The target was a nucleotidyltransferase domain-containing protein from Archaea, possibly a single domain of it, and the binder was a 114-residue nanobody. All structures and binding changes described here were computed, and none was measured.

Target: MGEEERIDAILIWGSYAKREESARSDVDICIVAPGVDPYLLYKRTLKVGGLDGRLDIKIFELLPLYLKMEVIRDHEIIYARDRLRLYEYFYFFRKLWADQKRRQRL

Starting design: DVQLQESGGGLVQAGGSLRLSCAASGSFLNFLIVGWWRQAPGKEREFVARIDILGDIELADSVKGRFTISIDSAENTLALQMNRLKPEDTAVYYCFAIDSRVYWGQGTQVTVSS

Folding the sequences together gives this model.
Amino acid sequence: MGEEERIDAILIWGSYAKREESARSDVDICIVAPGVDPYLLYKRTLKVGGLDGRLDIKIFELLPLYLKMEVIRDHEIIYARDRLRLYEYFYFFRKLWADQKRRQRL
Amino acid sequence: DVQLQESGGGLVQAGGSLRLSCAASGSFLNFLIVGWWRQAPGKEREFVARIDILGDIELADSVKGRFTISIDSAENTLALQMNRLKPEDTAVYYCFAIDSRVYWGQGTQVTVSS
Repeated sequence: MGEEERIDAILIWGSYAKREESARSDVDICIVAPGVDPYLLYKRTLKVGGLDGRLDIKIFELLPLYLKMEVIRDHEIIYARDRLRLYEYFYFFRKLWADQKRRQRL
Repeated sequence: DVQLQESGGGLVQAGGSLRLSCAASGSFLNFLIVGWWRQAPGKEREFVARIDILGDIELADSVKGRFTISIDSAENTLALQMNRLKPEDTAVYYCFAIDSRVYWGQGTQVTVSS
């Protein structure tokens, strides 16, 4: 079985997910798709949300690690192909973050 | 606001074919995922087929080889072609679409008689 070239998850995150209503903002969306060319995915997402709202769409694999961690810490799942695999994937970045944070402080 | 409306359901003999259509108030190309669910009486909803924004298609194992999903961008409709229908395909079929929310229609009844 080769890698799947599919969207693995669609998440809401950021101020909306935290229920922080300090100012009116767009809904922050993060797409998780590790088997997909992120440039192709980004290009296709430019059409999304043309019906009635502003969507701030991020691609998880393109985020710097600190933003990946923001998504991991605080999100709501709209869609997940396999929640267990998604959280195993997140766990990898939690370990990477812990290693990076330690090295930067020392 | 997204409105989805299914059509094309009906009564068909086992072994027959049926084509379902879904119309939307916006372009189907503006969603991250679009597709079909079904629900038979007394059962949980069952995934049938989907297309993601990259054009990748997934079909439930129970319908692979018999059902085809497609988008007609000129007519802005999502279609489900159902061939070699079986009585166990009897259900209400729902069109769905996903962006920051999940949208679905009211459903269309498909009944397959033996």

Residues were numbered sequentially along each chain, without an antibody scheme. In the starting model, CDR1 lay on a largely hydrophobic patch, with binder L32 against target I10, I31 and V48, and binder I33 against target I10 and Y79. From CDR2, I53 met target R44, L54 met target V36 and L41, and R50 hydrogen-bonded to target Y79. Binder D56 and E58 formed salt bridges with target R6, and E58 also paired with target R81. In CDR3, S100 rested on target I29 and L55.

## Design 1: N30S

Binder N30, in CDR1, lay against target K47. The N30S variant was predicted to bind less tightly than the starting design, which remained the current lead. It could not be placed reliably on the target, leaving the loss unexplained.

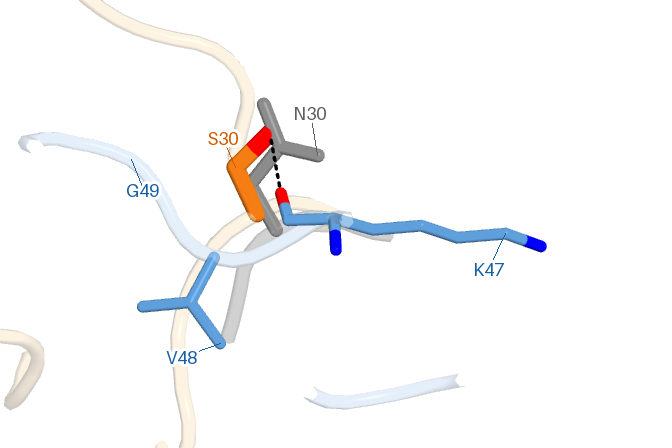
N30S beside target K47, V48 and G49, with the old side chain gray, the new one orange and target residues blue. Only one of the repeated predictions is pictured each time, with dashes for its possible hydrogen bonds; the description keeps to bonds found in a majority of the models.

## Design 2: I57D

Binder I57, in CDR2, had no consistent target contact. Set against the current lead, the I57D variant was a weaker predicted binder. Its pose was uncertain, and the contacts offered no reason.

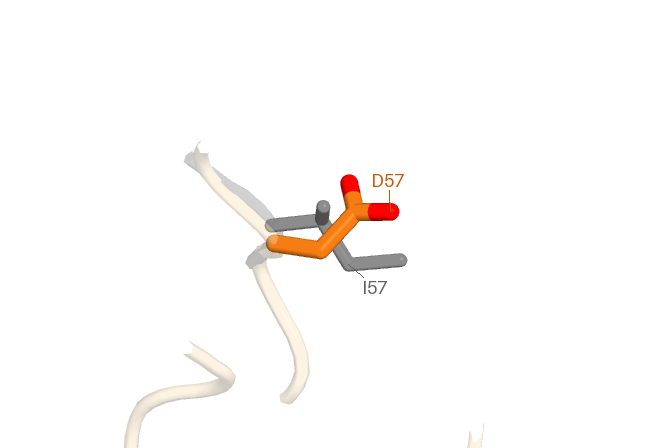
I57D overlaid on the earlier pose, with no target residue close enough to draw.

## Design 3: L32Y and E58K

Binder L32 sat among target I10, I31 and V48, while binder E58 paired with target R6 and R81. When both mutations were introduced, predicted binding declined. No dependable pose emerged. Tyrosine may have crowded the hydrophobic patch, or lysine repelled the arginines, but neither was tested alone.

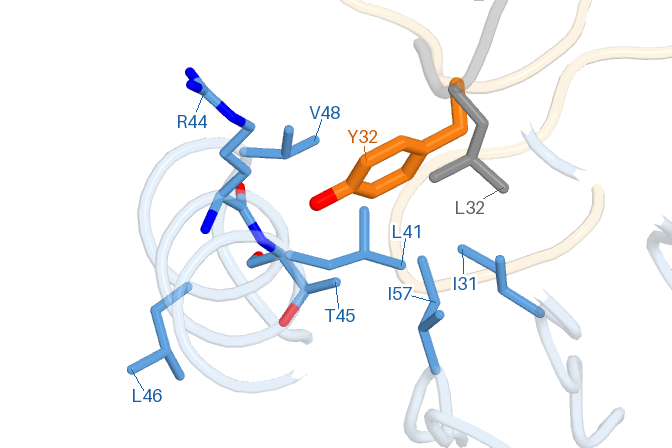
L32Y among target I31, L41, R44, T45 and V48.

## Design 4: V102I

Binder V102, in CDR3, only grazed target I78. The V102I complex was computed to be less tight than that of the current lead. Its geometry was too uncertain to show why one extra carbon mattered.

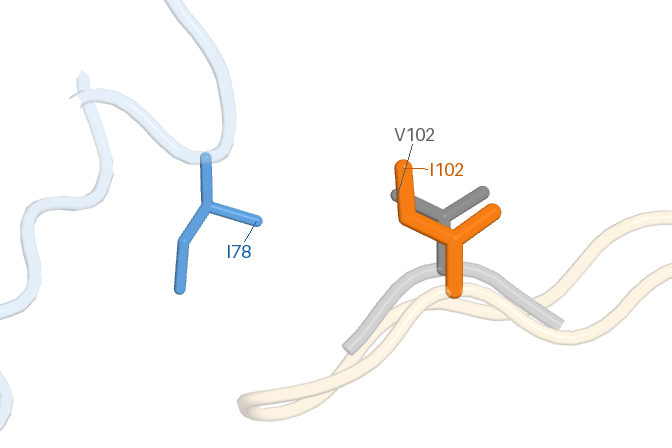
V102I overlaid on the earlier pose, near target I78.

## Design 5: D56H and I57T

Binder D56 formed a salt bridge with target R6, while binder I57 had no stable partner. The double variant was an equivalent binder in the prediction and was not kept. H56 lay against target E5 and R6 and hydrogen-bonded to the E5 backbone, and T57 brushed R6. These contacts may have offset the lost salt bridge.

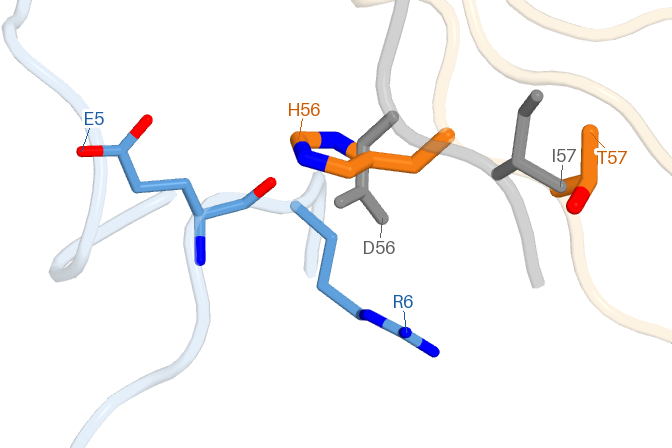
D56H and I57T beside target E5 and R6.

## Design 6: I53E

Binder I53 leaned on target R44. With I53E introduced, modelled binding declined. No reliable pose was found, but a possible charge pair with R44 was apparently no substitute for isoleucine's nonpolar packing.

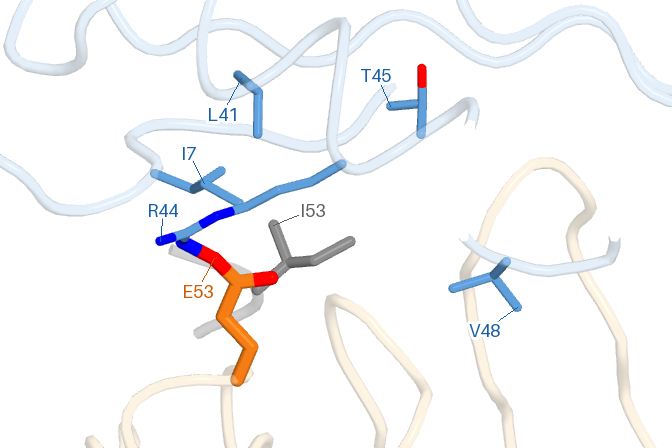
I53E among target I7, L41, R44, T45 and V48.

## Design 7: D56Y

Binder D56, the salt-bridge partner of target R6, became tyrosine. The variant was predicted to bind far more tightly and became the current lead. Y56 packed against R6 and hydrogen-bonded to it, and binder L54 also gained contact with R6. A broad aromatic ring probably covered the arginine better than the short aspartate had.

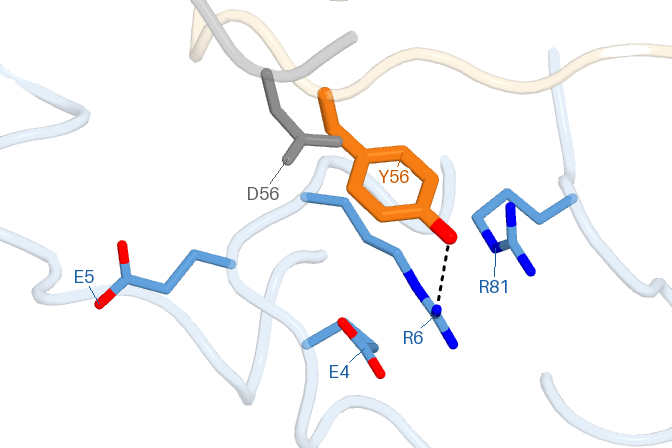
D56Y near target E4, E5, R6 and R81.

## Design 8: R50F

Binder R50 lay against target Y79 and hydrogen-bonded to it, close to the like charge of target R81. Set against the current lead, R50F was a far weaker predicted binder. It had no trustworthy pose, though losing the hydrogen bond plausibly outweighed any relief from repulsion.

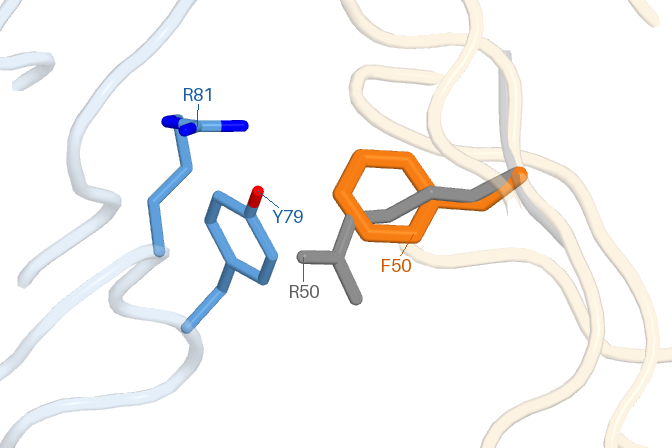
R50F overlaid on the earlier pose, beside target Y79 and R81.

## Design 9: G55D and D99L

Binder G55 had no steady partner, and D99 in CDR3 skimmed target I10, V48, G49, L55 and I78. With both mutations, predicted binding improved, and both were carried forward. Binder D55 formed a salt bridge with target R44, and L99 packed against target L55. Binder I98 gained contact with target Y79, while binder N30 and S100 lost some packing. Either the new charge pair or the removal of a carboxylate from hydrophobic surroundings could have helped.

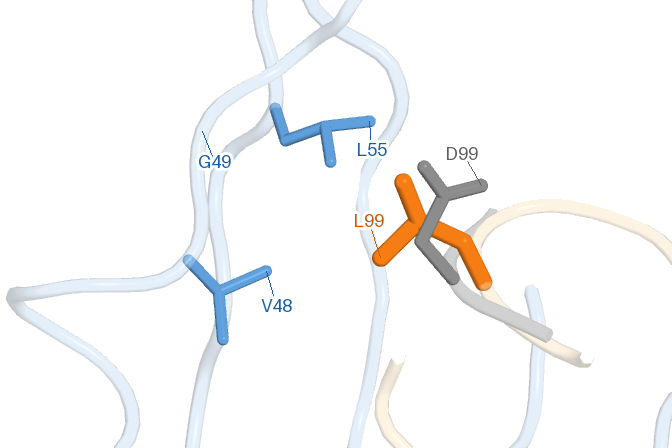
D99L beside target V48, G49 and L55.

## Design 10: Y56W

Binder Y56 now touched target E4 and R6, with a hydrogen bond to R6. The Y56W complex was predicted to be about as tight as that of the current lead, so tyrosine stayed. W56 kept both packing contacts without the hydrogen bond, suggesting that ring surface mattered more than the hydroxyl.

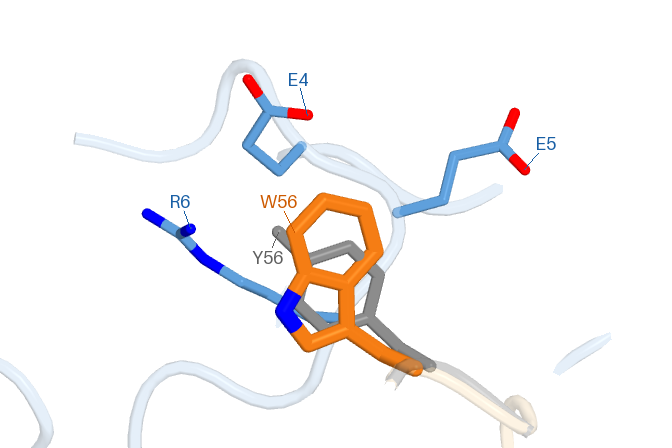
Y56W beside target E4, E5 and R6.

## Design 11: D52E

Binder D52, in CDR2, touched target I7 and hydrogen-bonded to its backbone. The D52E variant was a stronger predicted binder and became the current lead. E52 kept that bond, lay against target R6 and formed a salt bridge with target R81, probably thanks to its longer reach. Neighbouring contacts shifted too: binder I53 gained target T45, and binder L54 traded target R6 for E5 and R44. Binder Y56 lost its hydrogen bond to R6, and binder E58 its bridge to R81.

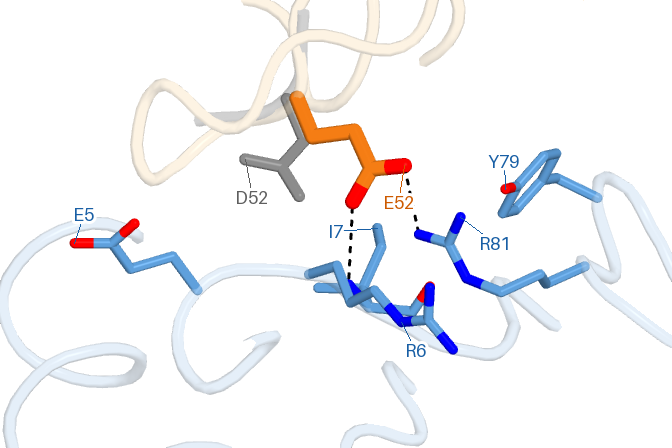
D52E among target E5, R6, I7, Y79 and R81.

## Design 12: L54F

Binder L54 sat between target E5 and the helix residues L41 and R44. When L54F was introduced, computed binding declined sharply. F54 additionally reached target V36 and L40, but binder I33 lost target I7 and binder I53 lost target T45. The ring may have been too bulky for the loop to seat well.

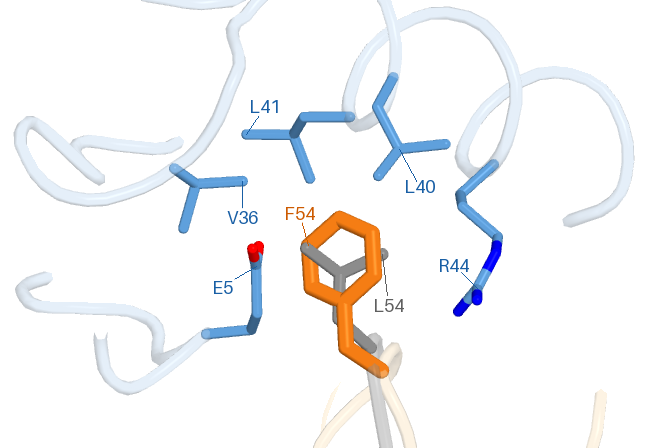
L54F among target E5, V36, L40, L41 and R44.

## Design 13: L54Y

Binder L54, still against target E5, L41 and R44, next became tyrosine. This variant was predicted to bind far less tightly than the current lead. Y54 touched target V36, L40, L41 and R44 and hydrogen-bonded to the target backbone at D37, L40 and L41. Those contacts did not explain the loss, but both substitutions pointed to a poor fit for aromatic rings.

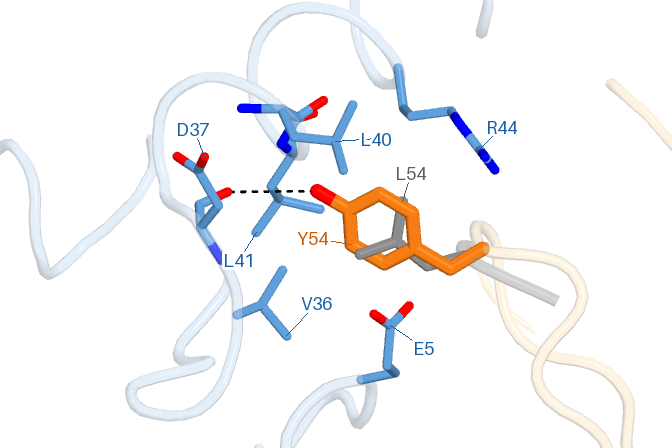
L54Y among target E5, V36, D37, L40, L41 and R44.

## Design 14: D55N

Binder D55 paired with target R44. Set against the current lead, D55N was an equivalent predicted binder and was not adopted. N55 made no lasting contact, so the salt bridge seemed dispensable. This hinted at a role for D99L in the earlier gain, although that mutation was never tested alone.

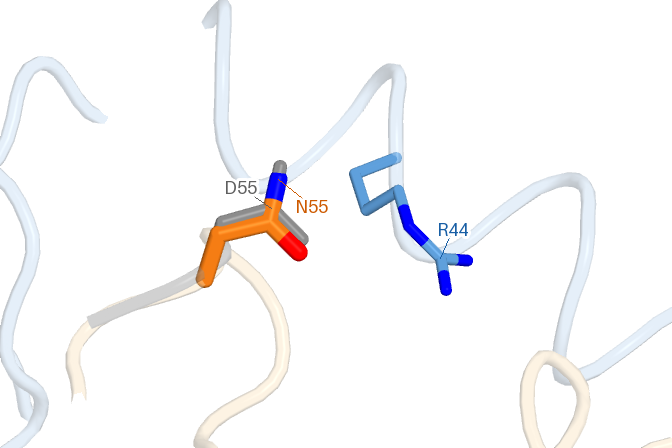
D55N beside target R44.

## Design 15: R50F

Binder R50 still hydrogen-bonded to target Y79, now with binder E52 nearby. When R50F was introduced into this lead, predicted binding fell steeply. F50 made only glancing contact with target Y79 and R81, and binder L54 and Y56 lost their packing on target E5. Phenylalanine apparently could not reproduce arginine's hold on Y79.

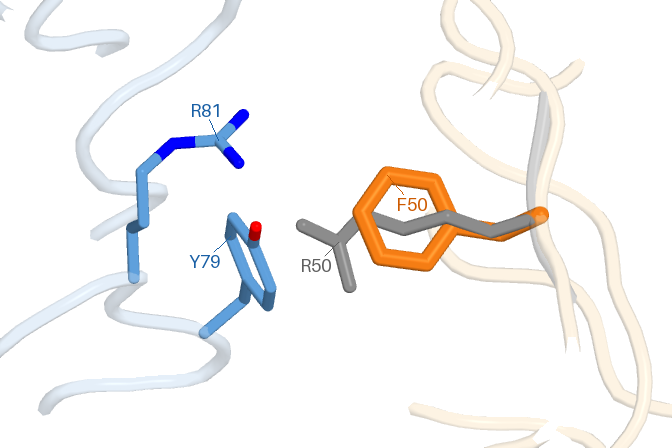
R50F beside target Y79 and R81.

## Design 16: N30D and E52W

Binder N30 now only brushed target K47, V48 and G49, whereas binder E52 engaged target R6, R81 and the I7 backbone. The double variant's complex was computed to be far less tight than that of the current lead. No clear pose emerged. Replacing a well-connected glutamate with bulky tryptophan was a plausible cause, but the two effects could not be separated.

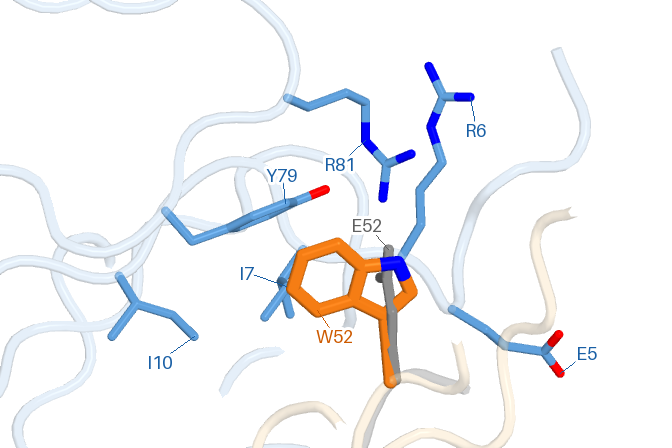
E52W overlaid on the earlier pose, among target E5, R6, I7, I10, Y79 and R81.

## Design 17: Y103F

Binder Y103, in CDR3, made no persistent target contact. The Y103F variant was predicted to be an equivalent binder, and the current lead stood. F103 also lacked a steady partner, so the hydroxyl probably contributed little.

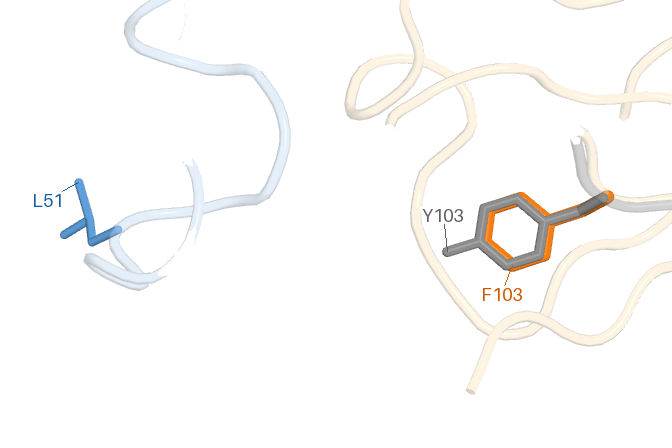
Y103F near target L51.

## Design 18: Y56S

Binder Y56 lay across target E3, E5 and R6. With Y56S introduced, modelled binding declined. S56 hydrogen-bonded to the E5 backbone but lost the ring's packing, consistent with a preference for a large aromatic surface here.

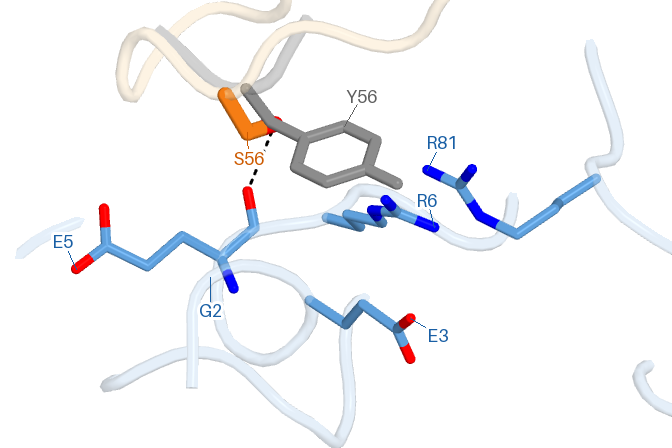
Y56S near target G2, E3, E5, R6 and R81.

## Design 19: L29I

Binder L29, in CDR1, lightly touched target V48. The L29I variant was predicted to bind about as tightly as the current lead and was not kept. I29 merely grazed target R44, suggesting a peripheral position.

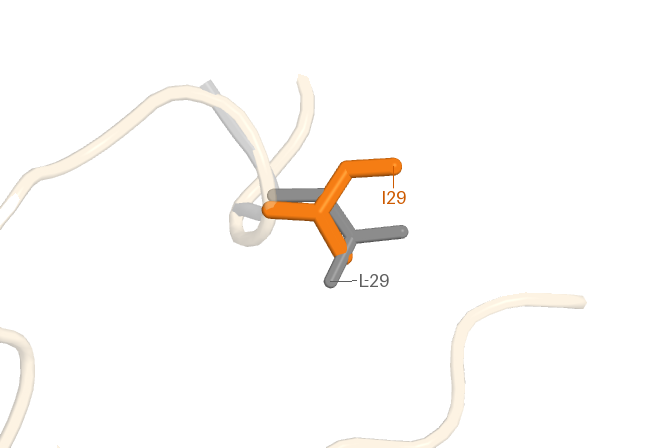
L29I, with no target residue close enough to draw.

## The final design

The best design came from Design 11 and carried D52E, G55D, D56Y and D99L. It was predicted to bind far more tightly than the starting design, with a confidently modelled interface.

Final design: DVQLQESGGGLVQAGGSLRLSCAASGSFLNFLIVGWWRQAPGKEREFVARIEILDYIELADSVKGRFTISIDSAENTLALQMNRLKPEDTAVYYCFAILSRVYWGQGTQVTVSS

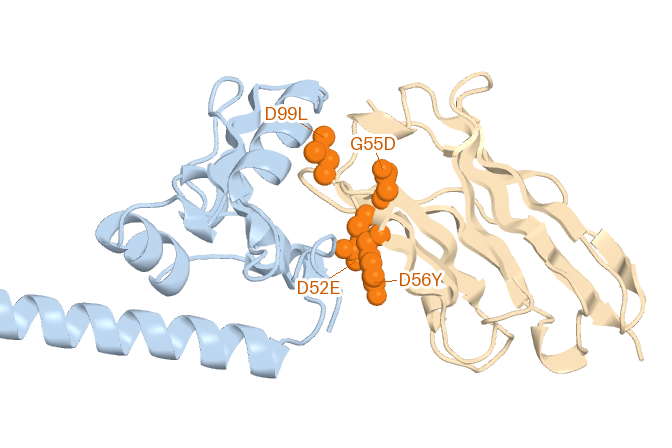
The final complex, with the target pale blue, the binder pale orange and the mutated side chains as orange spheres.

The predictions favored an interface centred on CDR2. At binder position 50 they preferred arginine, hydrogen-bonded to target Y79, and at 52 a glutamate long enough to reach both the target I7 backbone and R81. Position 56 did best with a large aromatic, tyrosine or tryptophan, against target R6. Aliphatic I53 and L54 suited the target helix around L41 and R44, while binder position 55 accepted aspartate or asparagine. Binder L32, I33, I98 and L99 supplied further hydrophobic packing, though their separate contributions were untested.

The predictions disfavored phenylalanine at binder position 50, aromatic rings at 54, glutamate at 53, serine at 56 and aspartate at 57. They also argued against N30S, V102I and the pairs L32Y with E58K and N30D with E52W. Overall, they favored side chains of fitting size and shape over simply adding hydrogen bonds or salt bridges.